# A nanobody against bacterial ribosomal protein bS18, change by change

Target, bacterial small ribosomal subunit protein bS18: MRRKMMRRPRRIIRIKDCPYCKNLIEPDYKEVDNLKHYISERGKILPKSLSGICQKHQLRLTKSIKQARYLALLPFLVRPS

Starting nanobody (VHH, 119 residues): QVQLVESGGGLVQAGGSLRLSCAASGSISSSLNAGWYRQAPGKQRELVATITSTGGTGYADSVKGRFTISRDNAKNTVYLQMNSLKPEDTAVYYCRHYTPFDPGAPDYWGQGTQVTVSS

The site on bS18 comprised helical residues P19, Y20, K22, N23, D33, N34, H37 and Y38, along with loop residues L24, I25, D28, K30 and E31. In the starting model, the nanobody's framework L47 lay against target N23 and L24. From CDR2, T50 touched target L24 and I25, while T52 and T54 hydrogen-bonded to target E31. From CDR3, Y98 rested on target N23, and F101 sat among target P19, Y20, I25, N34, H37 and Y38.

Every structure here was predicted, and every verdict on binding came from scoring those modelled interfaces, not from measurement. Each trial was compared with the parent sequence, meaning the best design up to that point. All changes were in the nanobody, and numbering is sequential along each chain, with no antibody scheme applied.

## CDR3 and the aromatic patch

Trial 1 combined S31→K in CDR1 with F101→H in CDR3, and the pair ranked better. Neither serine nor lysine at 31 held a steady contact in these models. H101 gave up the phenylalanine's contacts with target P19 and I25, but stayed against Y20, N34, H37 and Y38 and added a hydrogen bond to Y38. A ring with polar nitrogens plausibly suited a patch that was both aromatic and polar, although the trial could not divide the credit. Both changes entered the parent sequence.

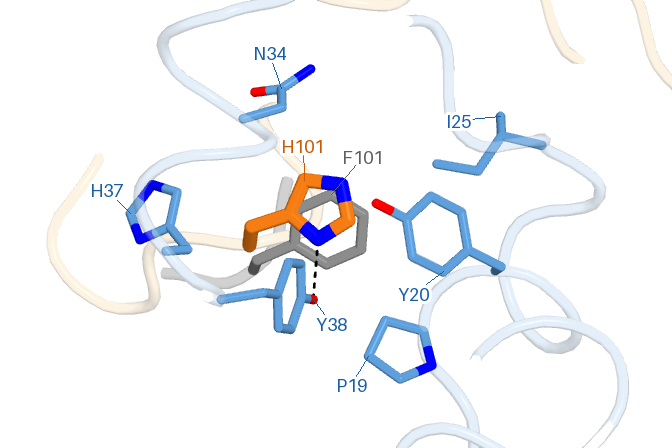
F101→H beside target Y20, N34, H37 and Y38, with the old side chain in gray, the new one in orange and target residues in blue. These views use one predicted model apiece and draw its polar contacts as dashes; the description keeps to bonds found in a majority of the models.

## CDR2 and the target's loop residues

Trial 2 paired T52→E in CDR2 with D102→Q in CDR3, and was computed to be strongly unfavorable. T52 had touched target I25 and hydrogen-bonded to E31, while D102 had rested against target H37. The variant could not be placed reliably on the target. A new carboxylate beside target E31 may have been repelled, but the change at 102 could also have contributed.

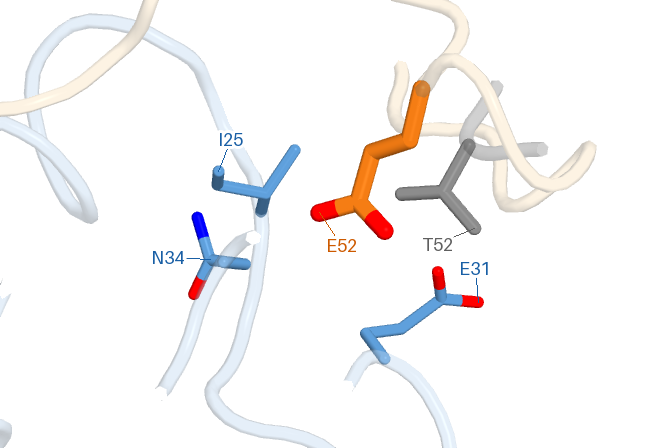
T52→E with target I25, E31 and N34.

T54→Y, in trial 3, ranked about level with the parent sequence, which was kept. The threonine had hydrogen-bonded to target D28 and E31. Tyrosine instead lay against K30 and E31 and bonded to the backbone of K30. This CDR2 position apparently had room for a large ring, with the new contacts roughly offsetting the old.

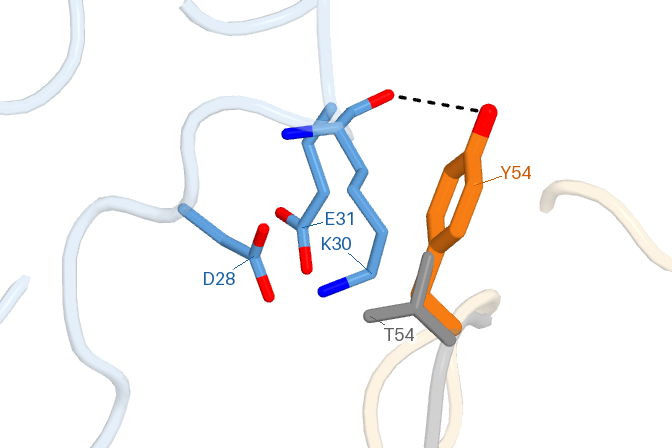
T54→Y with target D28, K30 and E31.

In trial 4, G58→M was expected to hurt badly. This CDR2 glycine had only grazed target L24, yet with methionine no dependable binding geometry emerged. Glycine may have mattered by leaving space for the target's loop, or by allowing a backbone shape that other residues adopt less easily.

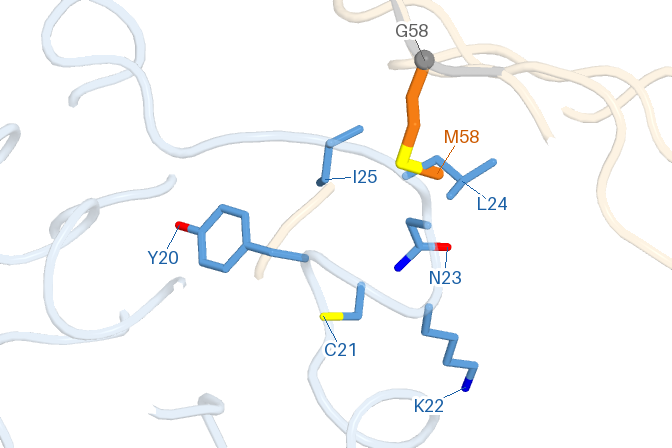
G58→M, laid onto the parent sequence's pose, near target N23, L24 and I25.

Trial 5 tested T54→E, which ranked far worse. The threonine hydroxyl had bonded to target D28 and E31, whereas the glutamate variant had no convincing placement. Since the bulkier tyrosine had been tolerated, charge was a likelier cause than size: glutamate would bring another acid to an already acidic spot.

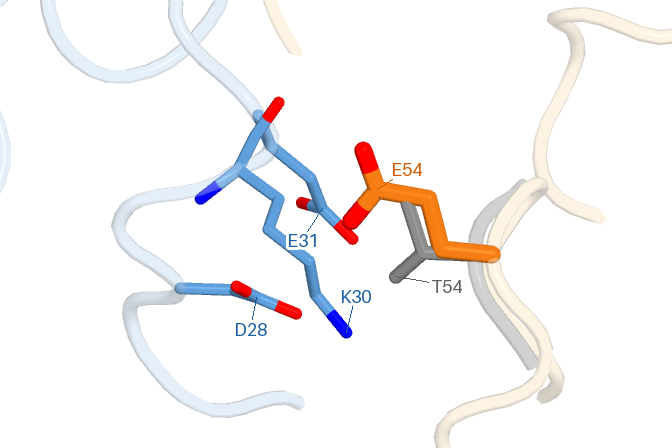
T54→E, overlaid on the parent sequence's pose, with target D28, K30 and E31.

T54→N and H101→T came together in trial 6 and were computed to be highly unfavorable. The prediction did not settle on a trustworthy complex. The changes disturbed both the CDR2 contacts with target D28 and E31 and the CDR3 contacts with Y20, N34, H37 and Y38. Threonine was probably too small to cover the histidine's patch, but neither change was tested alone.

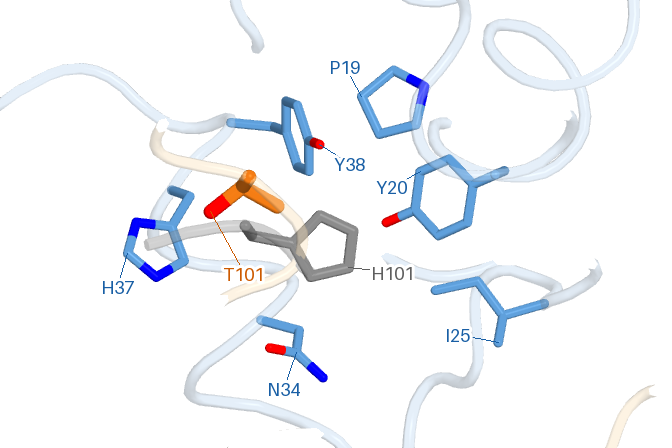
H101→T with target Y20, N34, H37 and Y38.

With T52→N in trial 7, the design ranked worse. Asparagine still hydrogen-bonded to target E31 and now packed against it, but the threonine's contact with I25 disappeared. Nanobody S53 picked up a bond to E31, while T54 lost hold of that residue. Threonine's compact combination of a hydroxyl and a methyl group seemed a better fit between an acid and an isoleucine.

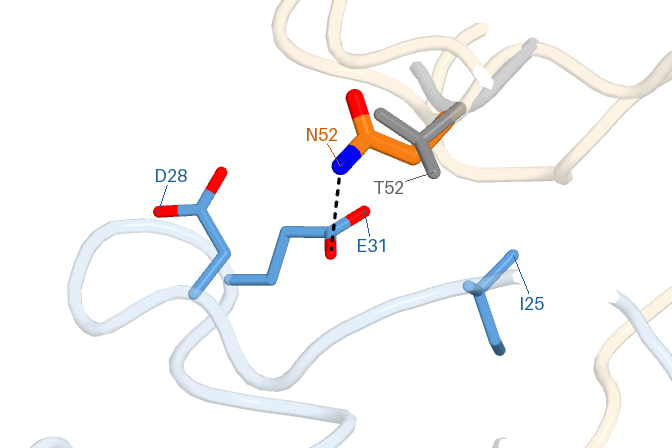
T52→N with target I25, D28 and E31.

## The surface around target N23, L24 and I25

Trial 8 introduced G58→R and Y98→R, which together were expected to hurt severely. In the parent sequence, G58 had skimmed target L24 and Y98 had lain against N23. The variant's position on the target was too uncertain to interpret. Crowding at 58 would agree with the methionine result, though replacing the tyrosine ring may have added to the cost.

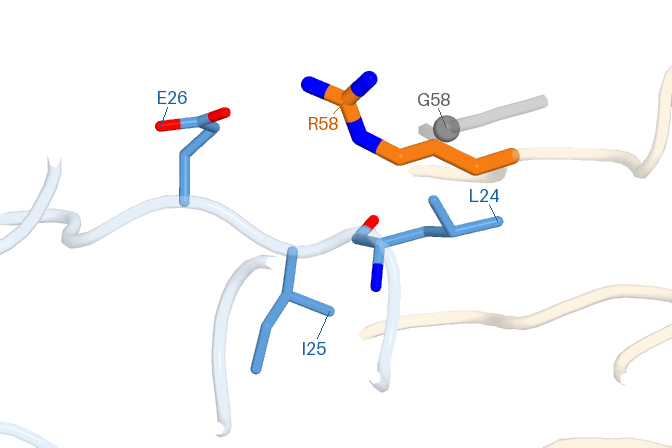
G58→R with target L24, I25 and E26.

T50→Q ranked much worse in trial 9. The short, branched threonine had packed against target L24, and glutamine yielded no reliable complex. A longer polar side chain probably fitted poorly against this nonpolar neighbor.

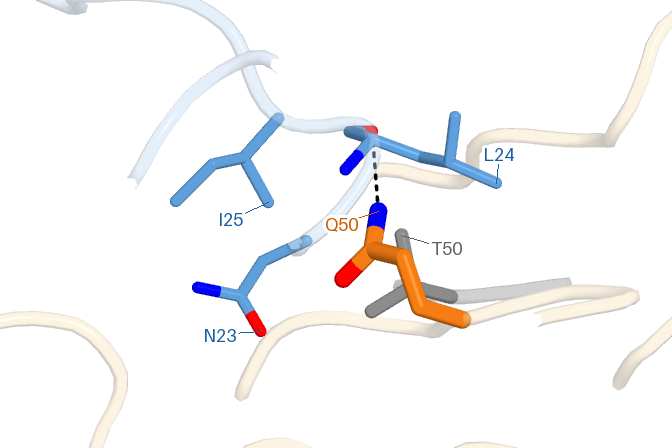
T50→Q with target N23, L24 and I25.

For T50→V, in trial 10, the computed effect was about neutral, so threonine stayed. Valine kept the contact with target L24 and reached I25, while nanobody Y98 gained a hydrogen bond to N23. Valine has nearly the shape of threonine but lacks its hydroxyl. Alongside the glutamine result, this suggested that compact shape mattered more than polarity in this parent sequence.

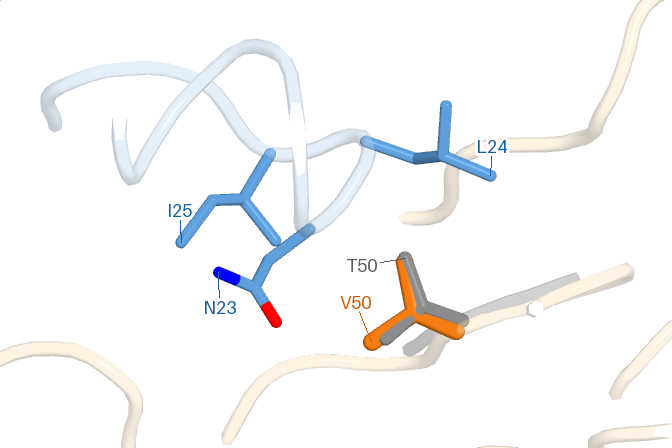
T50→V with target N23, L24 and I25.

## CDR3 and CDR1 near target N23, D33 and N34

Trial 11 made the CDR3 change T99→N, which was computed to be favorable. Threonine had scarcely reached target N34, whereas asparagine hydrogen-bonded to it. Neighboring Y98 also gained a bond to target N23. The amide extends a little farther and can both donate and accept hydrogen bonds, which likely suited another asparagine. N99 was carried forward.

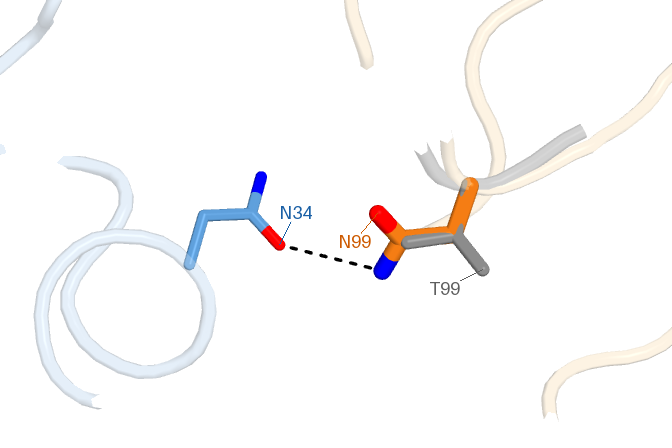
T99→N with target N34.

Next door, P100→N was expected to hurt in trial 12. Proline had packed against target N23 and I25. Asparagine touched P19 and I25 and hydrogen-bonded to N23, and new bonds ran from nanobody R96 to target N23 and from H101 to target N34. However, Y98 and N99 lost their bonds to N23 and N34, respectively, and H101 left Y20. Proline restricts the backbone, so it may have held its neighbors in a more useful arrangement.

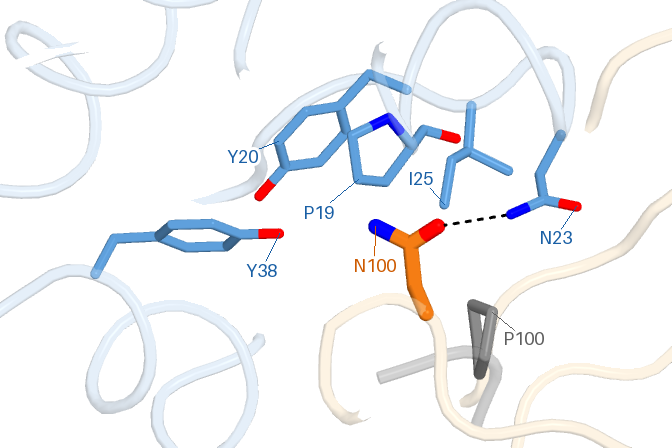
P100→N with target P19, Y20, N23, I25 and Y38.

Trial 13, K31→F with N99→T, ranked worse. In the parent sequence's model, nanobody K31 now formed a salt bridge with target D33, and N99 bonded to target N34. Neither replacement made a lasting contact. Around target N23, R96 gained a hydrogen bond, but Y98 lost its bond and P100 its packing. Undoing the change from trial 11 could explain the decline, so the salt bridge's own value remained uncertain.

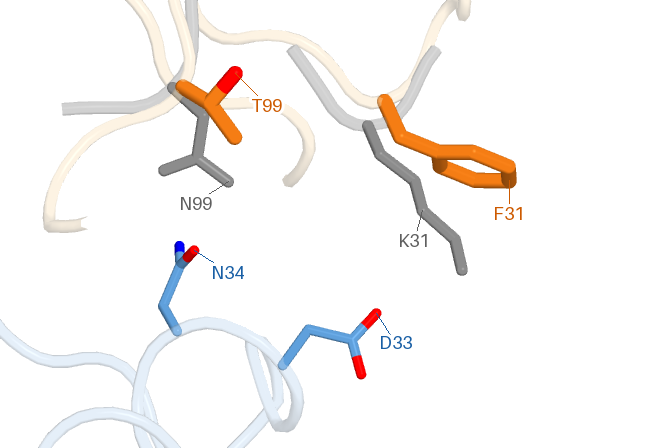
K31→F and N99→T with target D33 and N34.

## CDR2 beside target L24 and E31

The combination of S53→V and G58→I in trial 14 was computed to be very unfavorable. S53 had only brushed target E31, as G58 had L24, and the variant found no credible placement. Isoleucine's branched side chain fitted the idea that position 58 lacked room, although any effect of the valine could not be separated out.

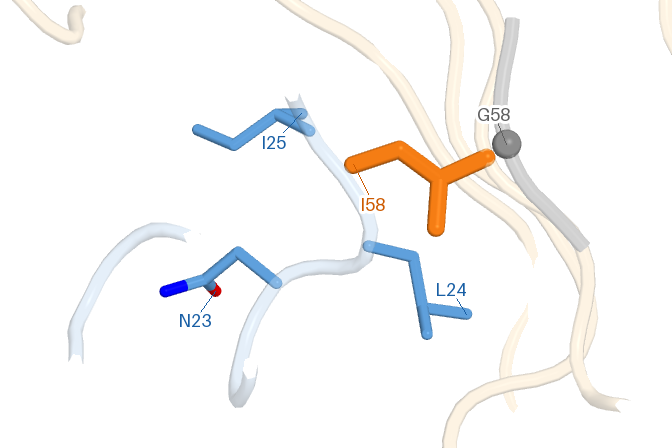
G58→I, superposed on the parent sequence's pose, with target N23, L24 and I25.

In trial 15, T54→Q made little difference to the ranking and was not adopted. Glutamine kept the packing against target K30 and E31 without the threonine's hydrogen bonds to D28 and E31, so those bonds appeared dispensable. Glutamine is also close to glutamate in size, which strengthened the inference that negative charge had been the problem in trial 5.

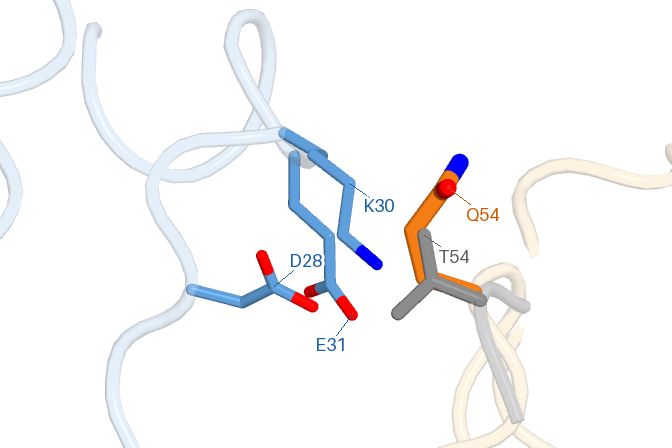
T54→Q with target D28, K30 and E31.

## CDR3 and CDR1 against target N23 and I25

P100→Y, in trial 16, ranked far worse. Tyrosine touched target N23 and I25 just as proline had, and the only contact lost was the packing of nanobody Y98 on N23. The contacts did not explain so large a drop. As with asparagine, removing proline's backbone constraint was a possible cause.

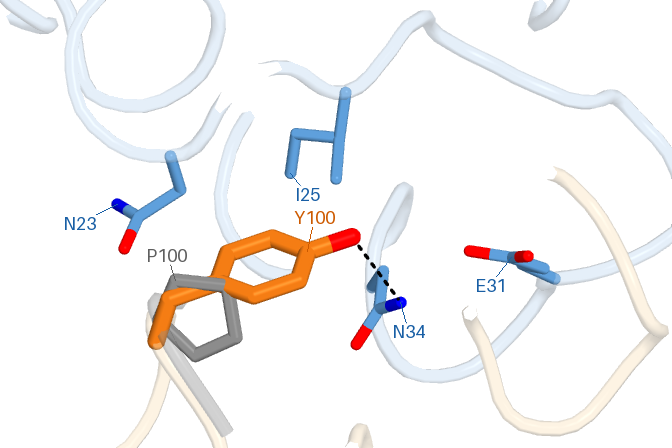
P100→Y with target N23, I25, E31 and N34.

Trial 17 tried N33→L in CDR1, and this was expected to help. The asparagine had hardly touched target I25, whereas leucine packed against both I25 and N23. Nanobody T50 traded its packing on L24 for hydrogen bonds to the backbone of target N23 and L24, and S53 gained a bond to target E31. A nonpolar side chain likely matched the isoleucine better and let CDR2 settle differently. L33 was kept.

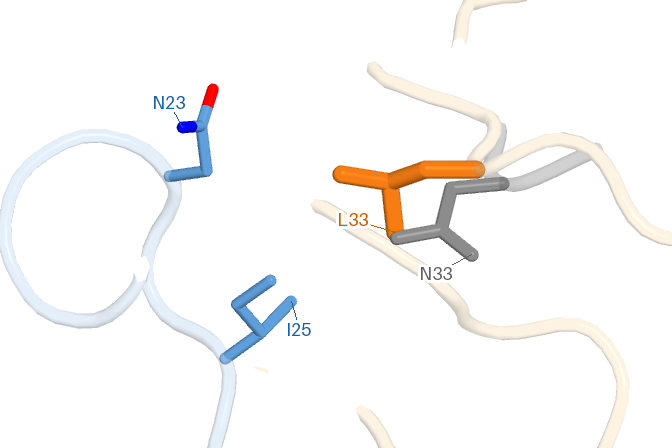
N33→L with target N23 and I25.

## The resulting interface

The best design overall: QVQLVESGGGLVQAGGSLRLSCAASGSISSKLLAGWYRQAPGKQRELVATITSTGGTGYADSVKGRFTISRDNAKNTVYLQMNSLKPEDTAVYYCRHYNPHDPGAPDYWGQGTQVTVSS

It carried S31→K, N33→L, T99→N and F101→H, and ranked far better than the starting nanobody. Its predicted interface was of moderate confidence, and whether it really binds remained unknown.

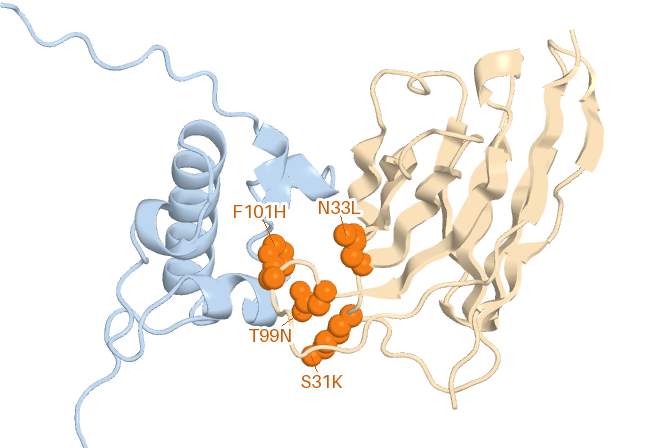
The whole final complex, with the target in pale blue, the nanobody in pale orange and side chains that differ from the start as orange spheres.

## What the predictions favored for this target

Around target N23, L24 and I25, the predictions favored close packing, supplied by nanobody L33, L47, Y98 and P100. Position 33 did better with nonpolar leucine than with asparagine, and position 100 did best with proline, probably for its rigidity. Position 50 suited a small, branched side chain. Valine matched threonine when tested, though threonine bonded to the target backbone in the final model.

Toward target Y20, N34, H37 and Y38, the favored arrangement was an amide at 99 to bond with N34 and a polar ring at 101 to pack and bond with Y38. Nearby, nanobody D102 rested on target H37, and K31 paired with target D33. The individual contributions of H101, D102 and K31 were never isolated.

Beside target D28 and E31, the models favored neutral side chains, with the hydroxyls of nanobody T52, S53 and T54 all bonding to E31. Position 52 preferred threonine, while 54 also accepted tyrosine or glutamine.

The predictions argued against adding negative charge near that acidic loop, putting a long polar side chain at 50, or replacing P100. They also favored leaving glycine at 58, where every variant with a larger residue ranked far worse despite how little the glycine touched the target.